Mutating a minibinder against a thioredoxin-like protein

The target is a thioredoxin-like protein with this sequence: MSYMLTHLHNGWQVDQAILSEEDRIVVIRFGHDWDPTCMKMDEVLYSIAEKVKNFAVIYLVDTTAVPDFNKMYELYDPCTVMFFFRNKHIMIDLGTGNNNKINWALEDKQEMIDIVETVYRGARKGRGLVVSPKDYSTKYRY

The minibinder that serves as the first reference has this sequence: MSEEEFERRFREFRREARALARRGDYWGAADVAVEYAAEFRDDEAAFEIRMEARRLIVRYEKLARQ

All structures and changes in binding described here come from computation, not experiment.

The first variant changes Y to F at position 26 and R to E at position 41 of the binder. Predicted affinity stays about the same. Neither ring at position 26, in helix 2, makes a lasting contact. In the following loop, E41 keeps a backbone hydrogen bond to target Q16 but gives up the arginine's contacts with target L19 and its salt bridge to target E22, which therefore seem dispensable. Neither mutation is kept.

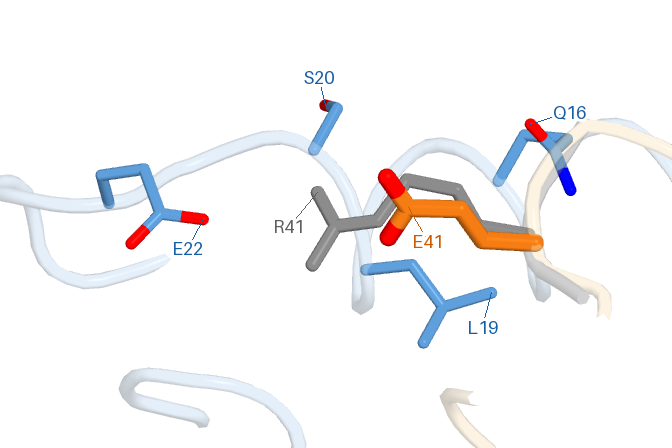
R (gray) to E (orange) at position 41, with target Q16, L19, S20 and E22 in blue. These views use one predicted model apiece and draw its polar contacts as dashes; the description keeps to bonds found in a majority of the models.

Changing D to W at position 31, in helix 2, leaves the score essentially level with the reference. The aspartate's salt bridge to target K88 gives way to packing against the same lysine. Binder W27 gains contacts with target K88 and G128, while binder R54 loses target I18. Gains and losses may cancel, and D31 stays.

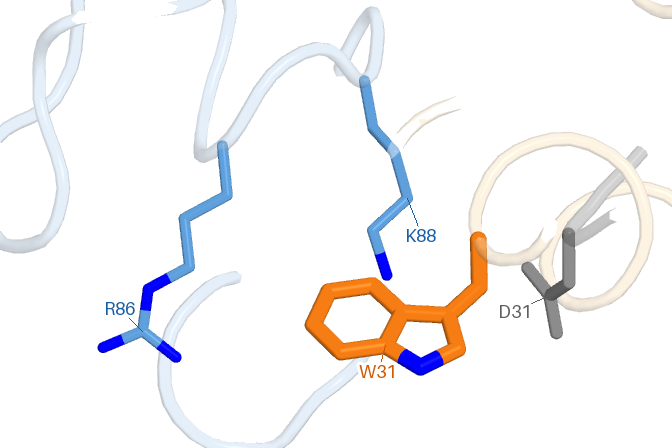
D to W at position 31, with target R86 and K88.

The next variant combines A to N at position 30 with D to P at position 43. Predicted affinity increases greatly. A30, in helix 2, has no stable partner, whereas the asparagine, with its polar amide, hydrogen bonds to target N87 and the backbone of target R86, and lies against target N87 and K88. In helix 3, D43 only grazes target W12, but the nonpolar proline ring rests against it.

The binder also shifts on the target. Its W27 settles against target F85, K88 and I90, while its D31, R41 and R54 lose, respectively, the salt bridge to target K88 and packing with target L19 and I18. Either mutation could drive the gain, since they arrive together. Both enter the new reference.

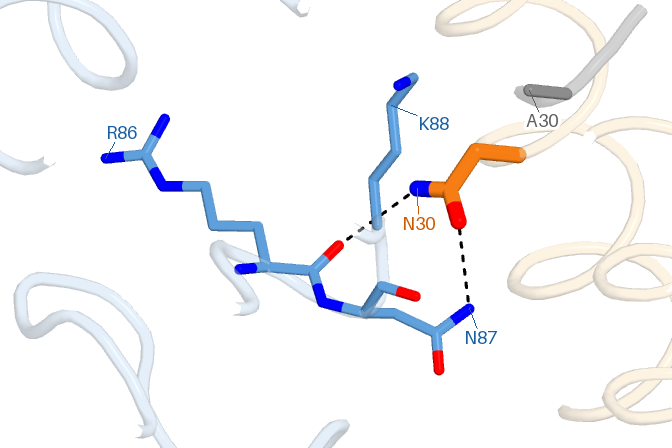
A to N at position 30, with the earlier binder overlaid on the new pose beside target R86, N87 and K88.

With V to P at position 58, the design scores far below the reference. V58 lies in helix 3 against target Y73, and the proline variant cannot be placed reliably on the target. Proline lacks the backbone NH needed for helical hydrogen bonding, so it probably distorts the helix that carries much of the interface. V58 is retained.

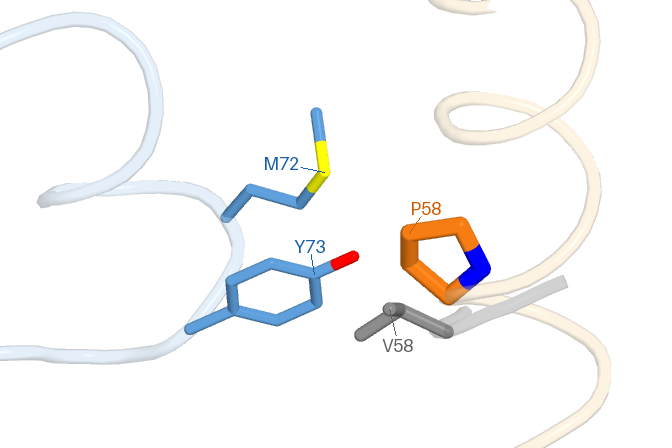
V to P at position 58, with target M72 and Y73.

Mutating R to T at position 50 is predicted to diminish binding sharply. From helix 3, the arginine lies along target D15 and L19 and forms a salt bridge with D15. Threonine manages only a hydrogen bond to that aspartate, and binder V34 also loses target L19. A short, neutral side chain apparently cannot replace the arginine's reach and charge, so R50 stays.

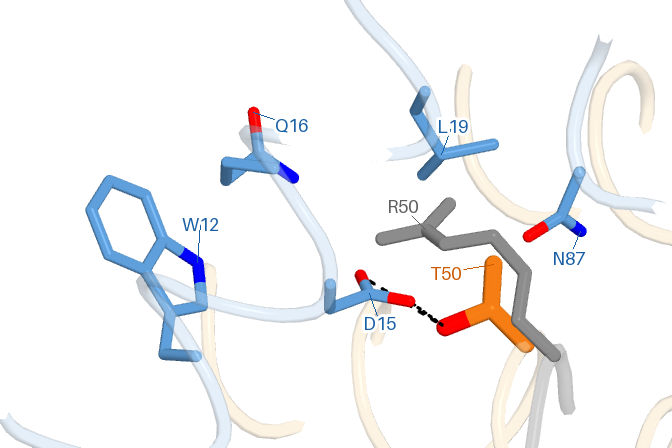
R to T at position 50, with target W12, D15, Q16, L19 and N87.

A variant with W to F at position 27 is inferior by the score. In the reference, this helix 2 tryptophan touches target F85, K88, I90 and G126 and hydrogen bonds to the G126 backbone. Phenylalanine reaches only target R86 and K88. Its ring is smaller and has no NH to donate, which suggests that aromatic character alone is not enough here. The mutation is dropped.

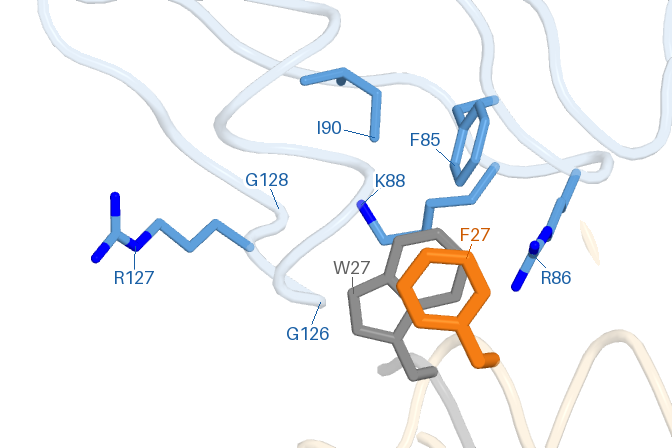
W to F at position 27, with target F85, R86, K88, I90 and G126.

When N to E at position 30 is paired with R to K at position 55, predicted affinity decreases. E30 still hydrogen bonds to target N87, but the bond to the backbone of target R86 is gone, perhaps because a carboxylate cannot donate a hydrogen bond as an amide can. Binder W27 and V34 lose packing too, although binder D31 regains its salt bridge. In helix 3, K55 touches target M72 just as R55 does, so position 30 is the likelier cause. The reference is unchanged.

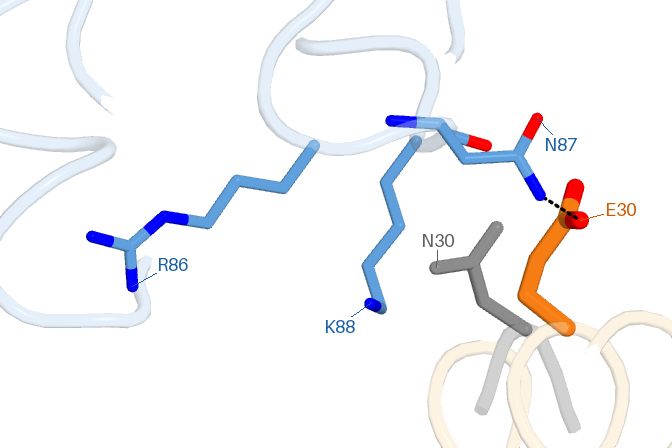
N to E at position 30, with target R86, N87 and K88.

Another variant carries V to I at position 34 and E to D at position 61, and it scores far below the reference. V34, in helix 2, contacts target L19 and N87, while the bulkier isoleucine keeps only L19. E61, in helix 3, forms a salt bridge with target K88 and leans on target M91, whereas the shorter aspartate loses the bridge and hardly reaches the methionine. Lost reach is a plausible cause, but the two effects are not separated. Both mutations are discarded.

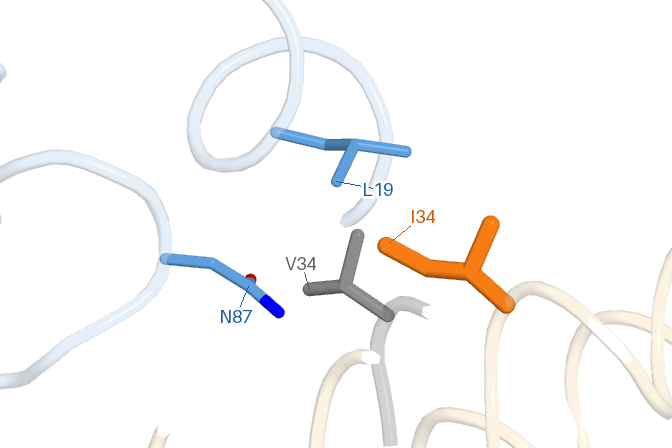
V to I at position 34, with target L19 and N87.

Changing F to Y at position 47 is predicted to boost binding. This helix 3 ring sits against target G11, W12 and D15 in both designs, and tyrosine adds a hydrogen bond to target D68. The gain probably comes from the hydroxyl finding an acceptor at no cost to the existing packing. This variant becomes the reference.

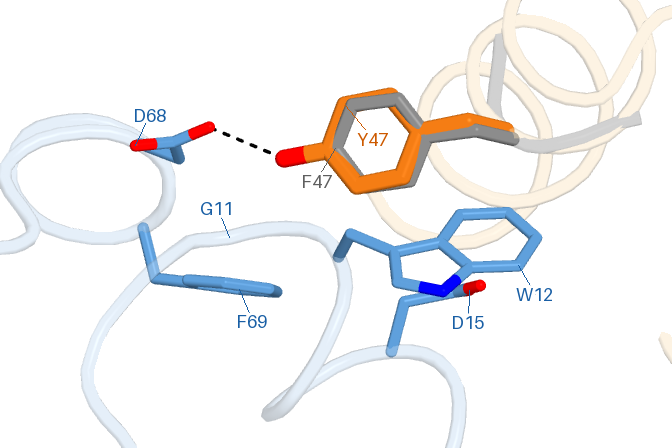
F to Y at position 47, with target G11, W12, D15, D68 and F69.

Together, D to R at position 31 and R to L at position 59 make a variant that is inferior by the score. Neither position, in helices 2 and 3 respectively, holds a persistent target contact before or after. Elsewhere some packing is gained, while binder V34 loses target N87 and binder R65 loses target M91. These indirect changes offer no clear explanation, and neither mutation is kept.

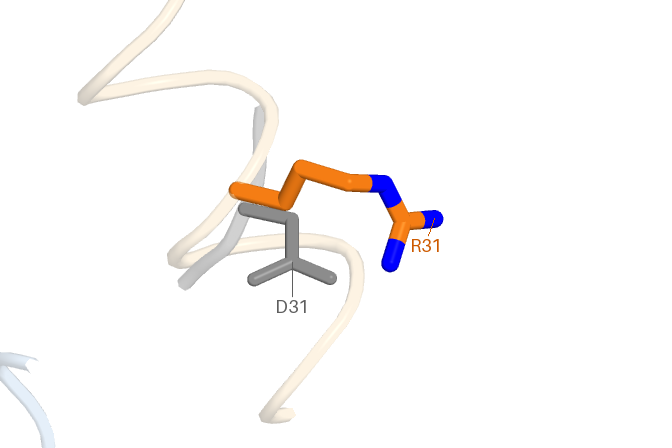
D to R at position 31, with no target residue near enough to show.

Predicted affinity decreases with W to N at position 27. Of the tryptophan's partners, asparagine retains only target K88, and nearby binder N30 loses its original hydrogen bonds while gaining one to the backbone of target N87. As with phenylalanine, the smaller side chain seems unable to span the surface from target F85 to G126. W27 remains.

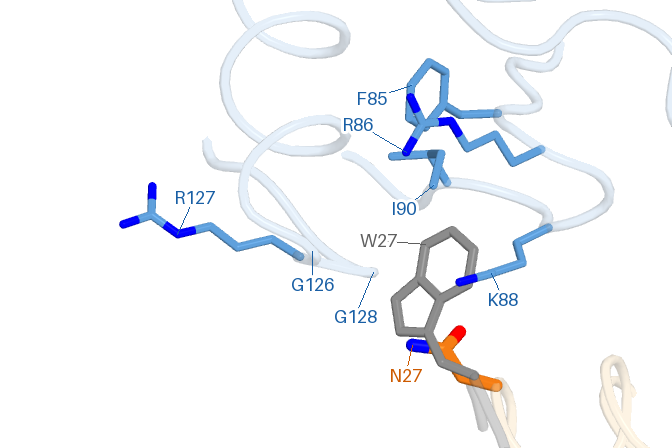
W to N at position 27, with target F85, K88, I90 and G126.

The combination of W to E at position 27 and R to I at position 54 is far inferior by the score. No dependable bound arrangement emerges, so only the old contacts can guide an explanation. R54, in helix 3, forms a salt bridge with target D15, hydrogen bonds to target N87 and lies against target M72. An isoleucine side chain can make neither polar interaction, and glutamate lacks the tryptophan's broad ring. Both losses may contribute, and the reference stands.

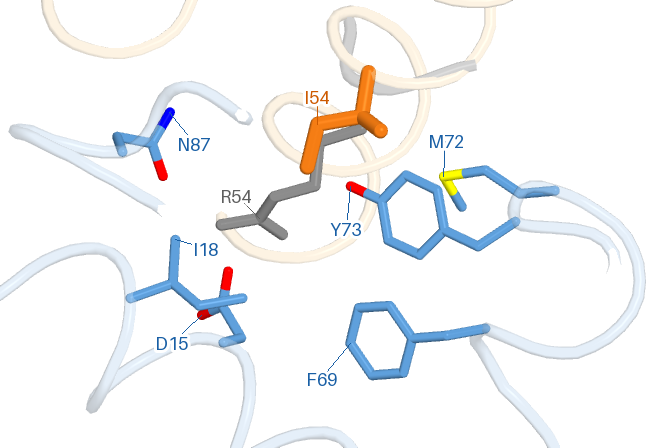
R to I at position 54, with the variant overlaid on the reference pose beside target D15, I18, M72 and N87.

Mutating R to A at position 55 has little effect on predicted binding. Alanine still touches target M72, which suggests that this contact needs only the base of the side chain and not its charged tip. With nothing gained, R55 stays.

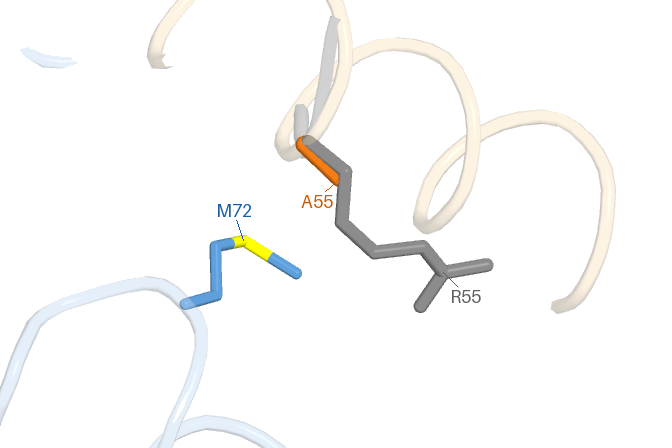
R to A at position 55, with target M72.

A variant with E to R at position 4 as well as R to A at position 55 scores about level with the reference. Position 4, in helix 1, does not engage the target with either charge, and A55 again keeps the contact with target M72. Neither mutation is carried forward.

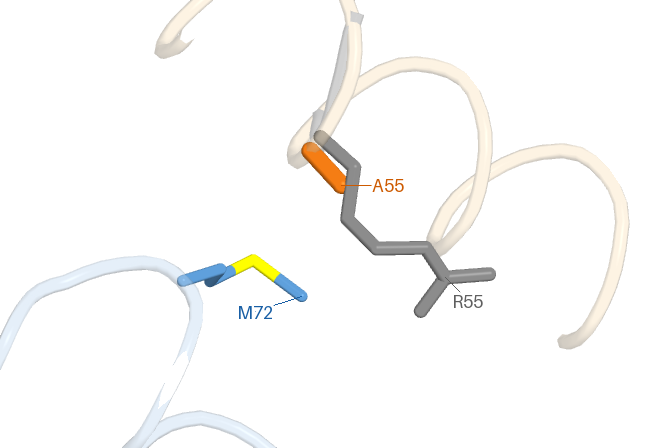
R to A at position 55 in the double variant, with target M72.

With V to L at position 34 and R to L at position 59, predicted affinity is roughly unchanged. L34 keeps target N87 but loses target L19, and position 59 still has no regular partner. Binder W27 picks up target R127 as binder R65 lets go of target M91. Position 34 thus appears to tolerate some change in shape, but the reference is retained.

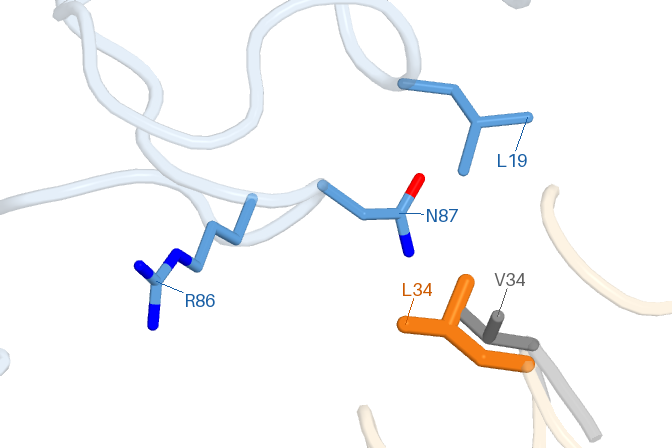
V to L at position 34, with target L19, R86 and N87.

The mutation E to K at position 52 is predicted to diminish binding. Neither side chain at this helix 3 position stays in touch with the target, so the contacts do not explain the result. Reversing the charge might disturb the binder's own arginine-rich helix. E52 is kept.

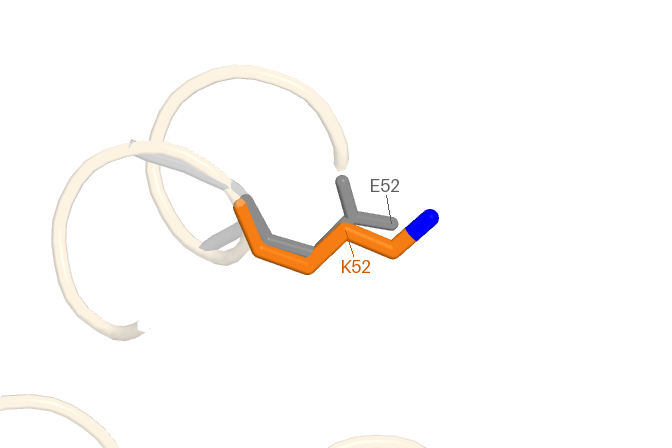
E to K at position 52, with no target residue near enough to show.

The best design overall carries A to N at position 30, D to P at position 43 and F to Y at position 47. It scores far above the starting design, and its interface is predicted with confidence.

Its sequence is: MSEEEFERRFREFRREARALARRGDYWGANDVAVEYAAEFRDPEAAYEIRMEARRLIVRYEKLARQ

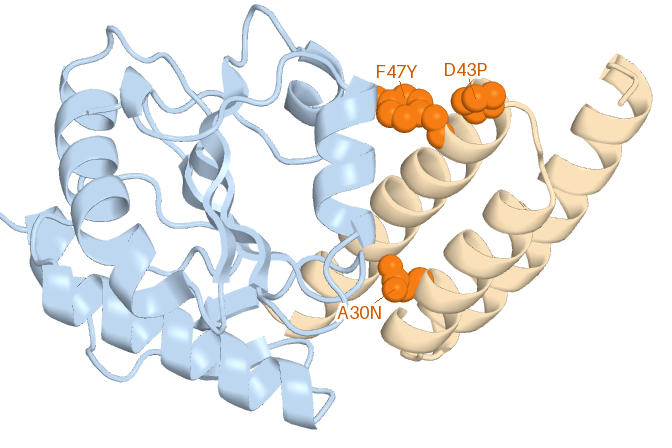
The final complex, with the target in pale blue, the binder in pale orange and the mutated side chains as orange spheres.

Against this target, the predictions favor an interface carried by binder helices 2 and 3. Helix 2 does best with tryptophan at position 27 to cover target F85, K88, I90 and G126, an amide at position 30 to hydrogen bond with target R86 and N87, and an aliphatic side chain such as valine or leucine at position 34. In helix 3, proline at position 43 meets target W12, though its benefit is seen only together with N30, and tyrosine at position 47 combines ring packing with a hydrogen bond to target D68.

The predictions also favor keeping long, charged side chains opposite complementary charges: arginine at position 50 for target D15 and, on the less direct evidence of paired mutations, arginine at position 54 for the same aspartate and glutamate at position 61 for target K88. Binder M51, K62 and R65 make further contacts that remain untested, while positions 4 and 55 tolerate the changes tried. The predictions weigh against smaller residues at position 27, shortening the salt-bridging side chains at positions 50, 54 and 61, proline at position 58 and lysine at position 52.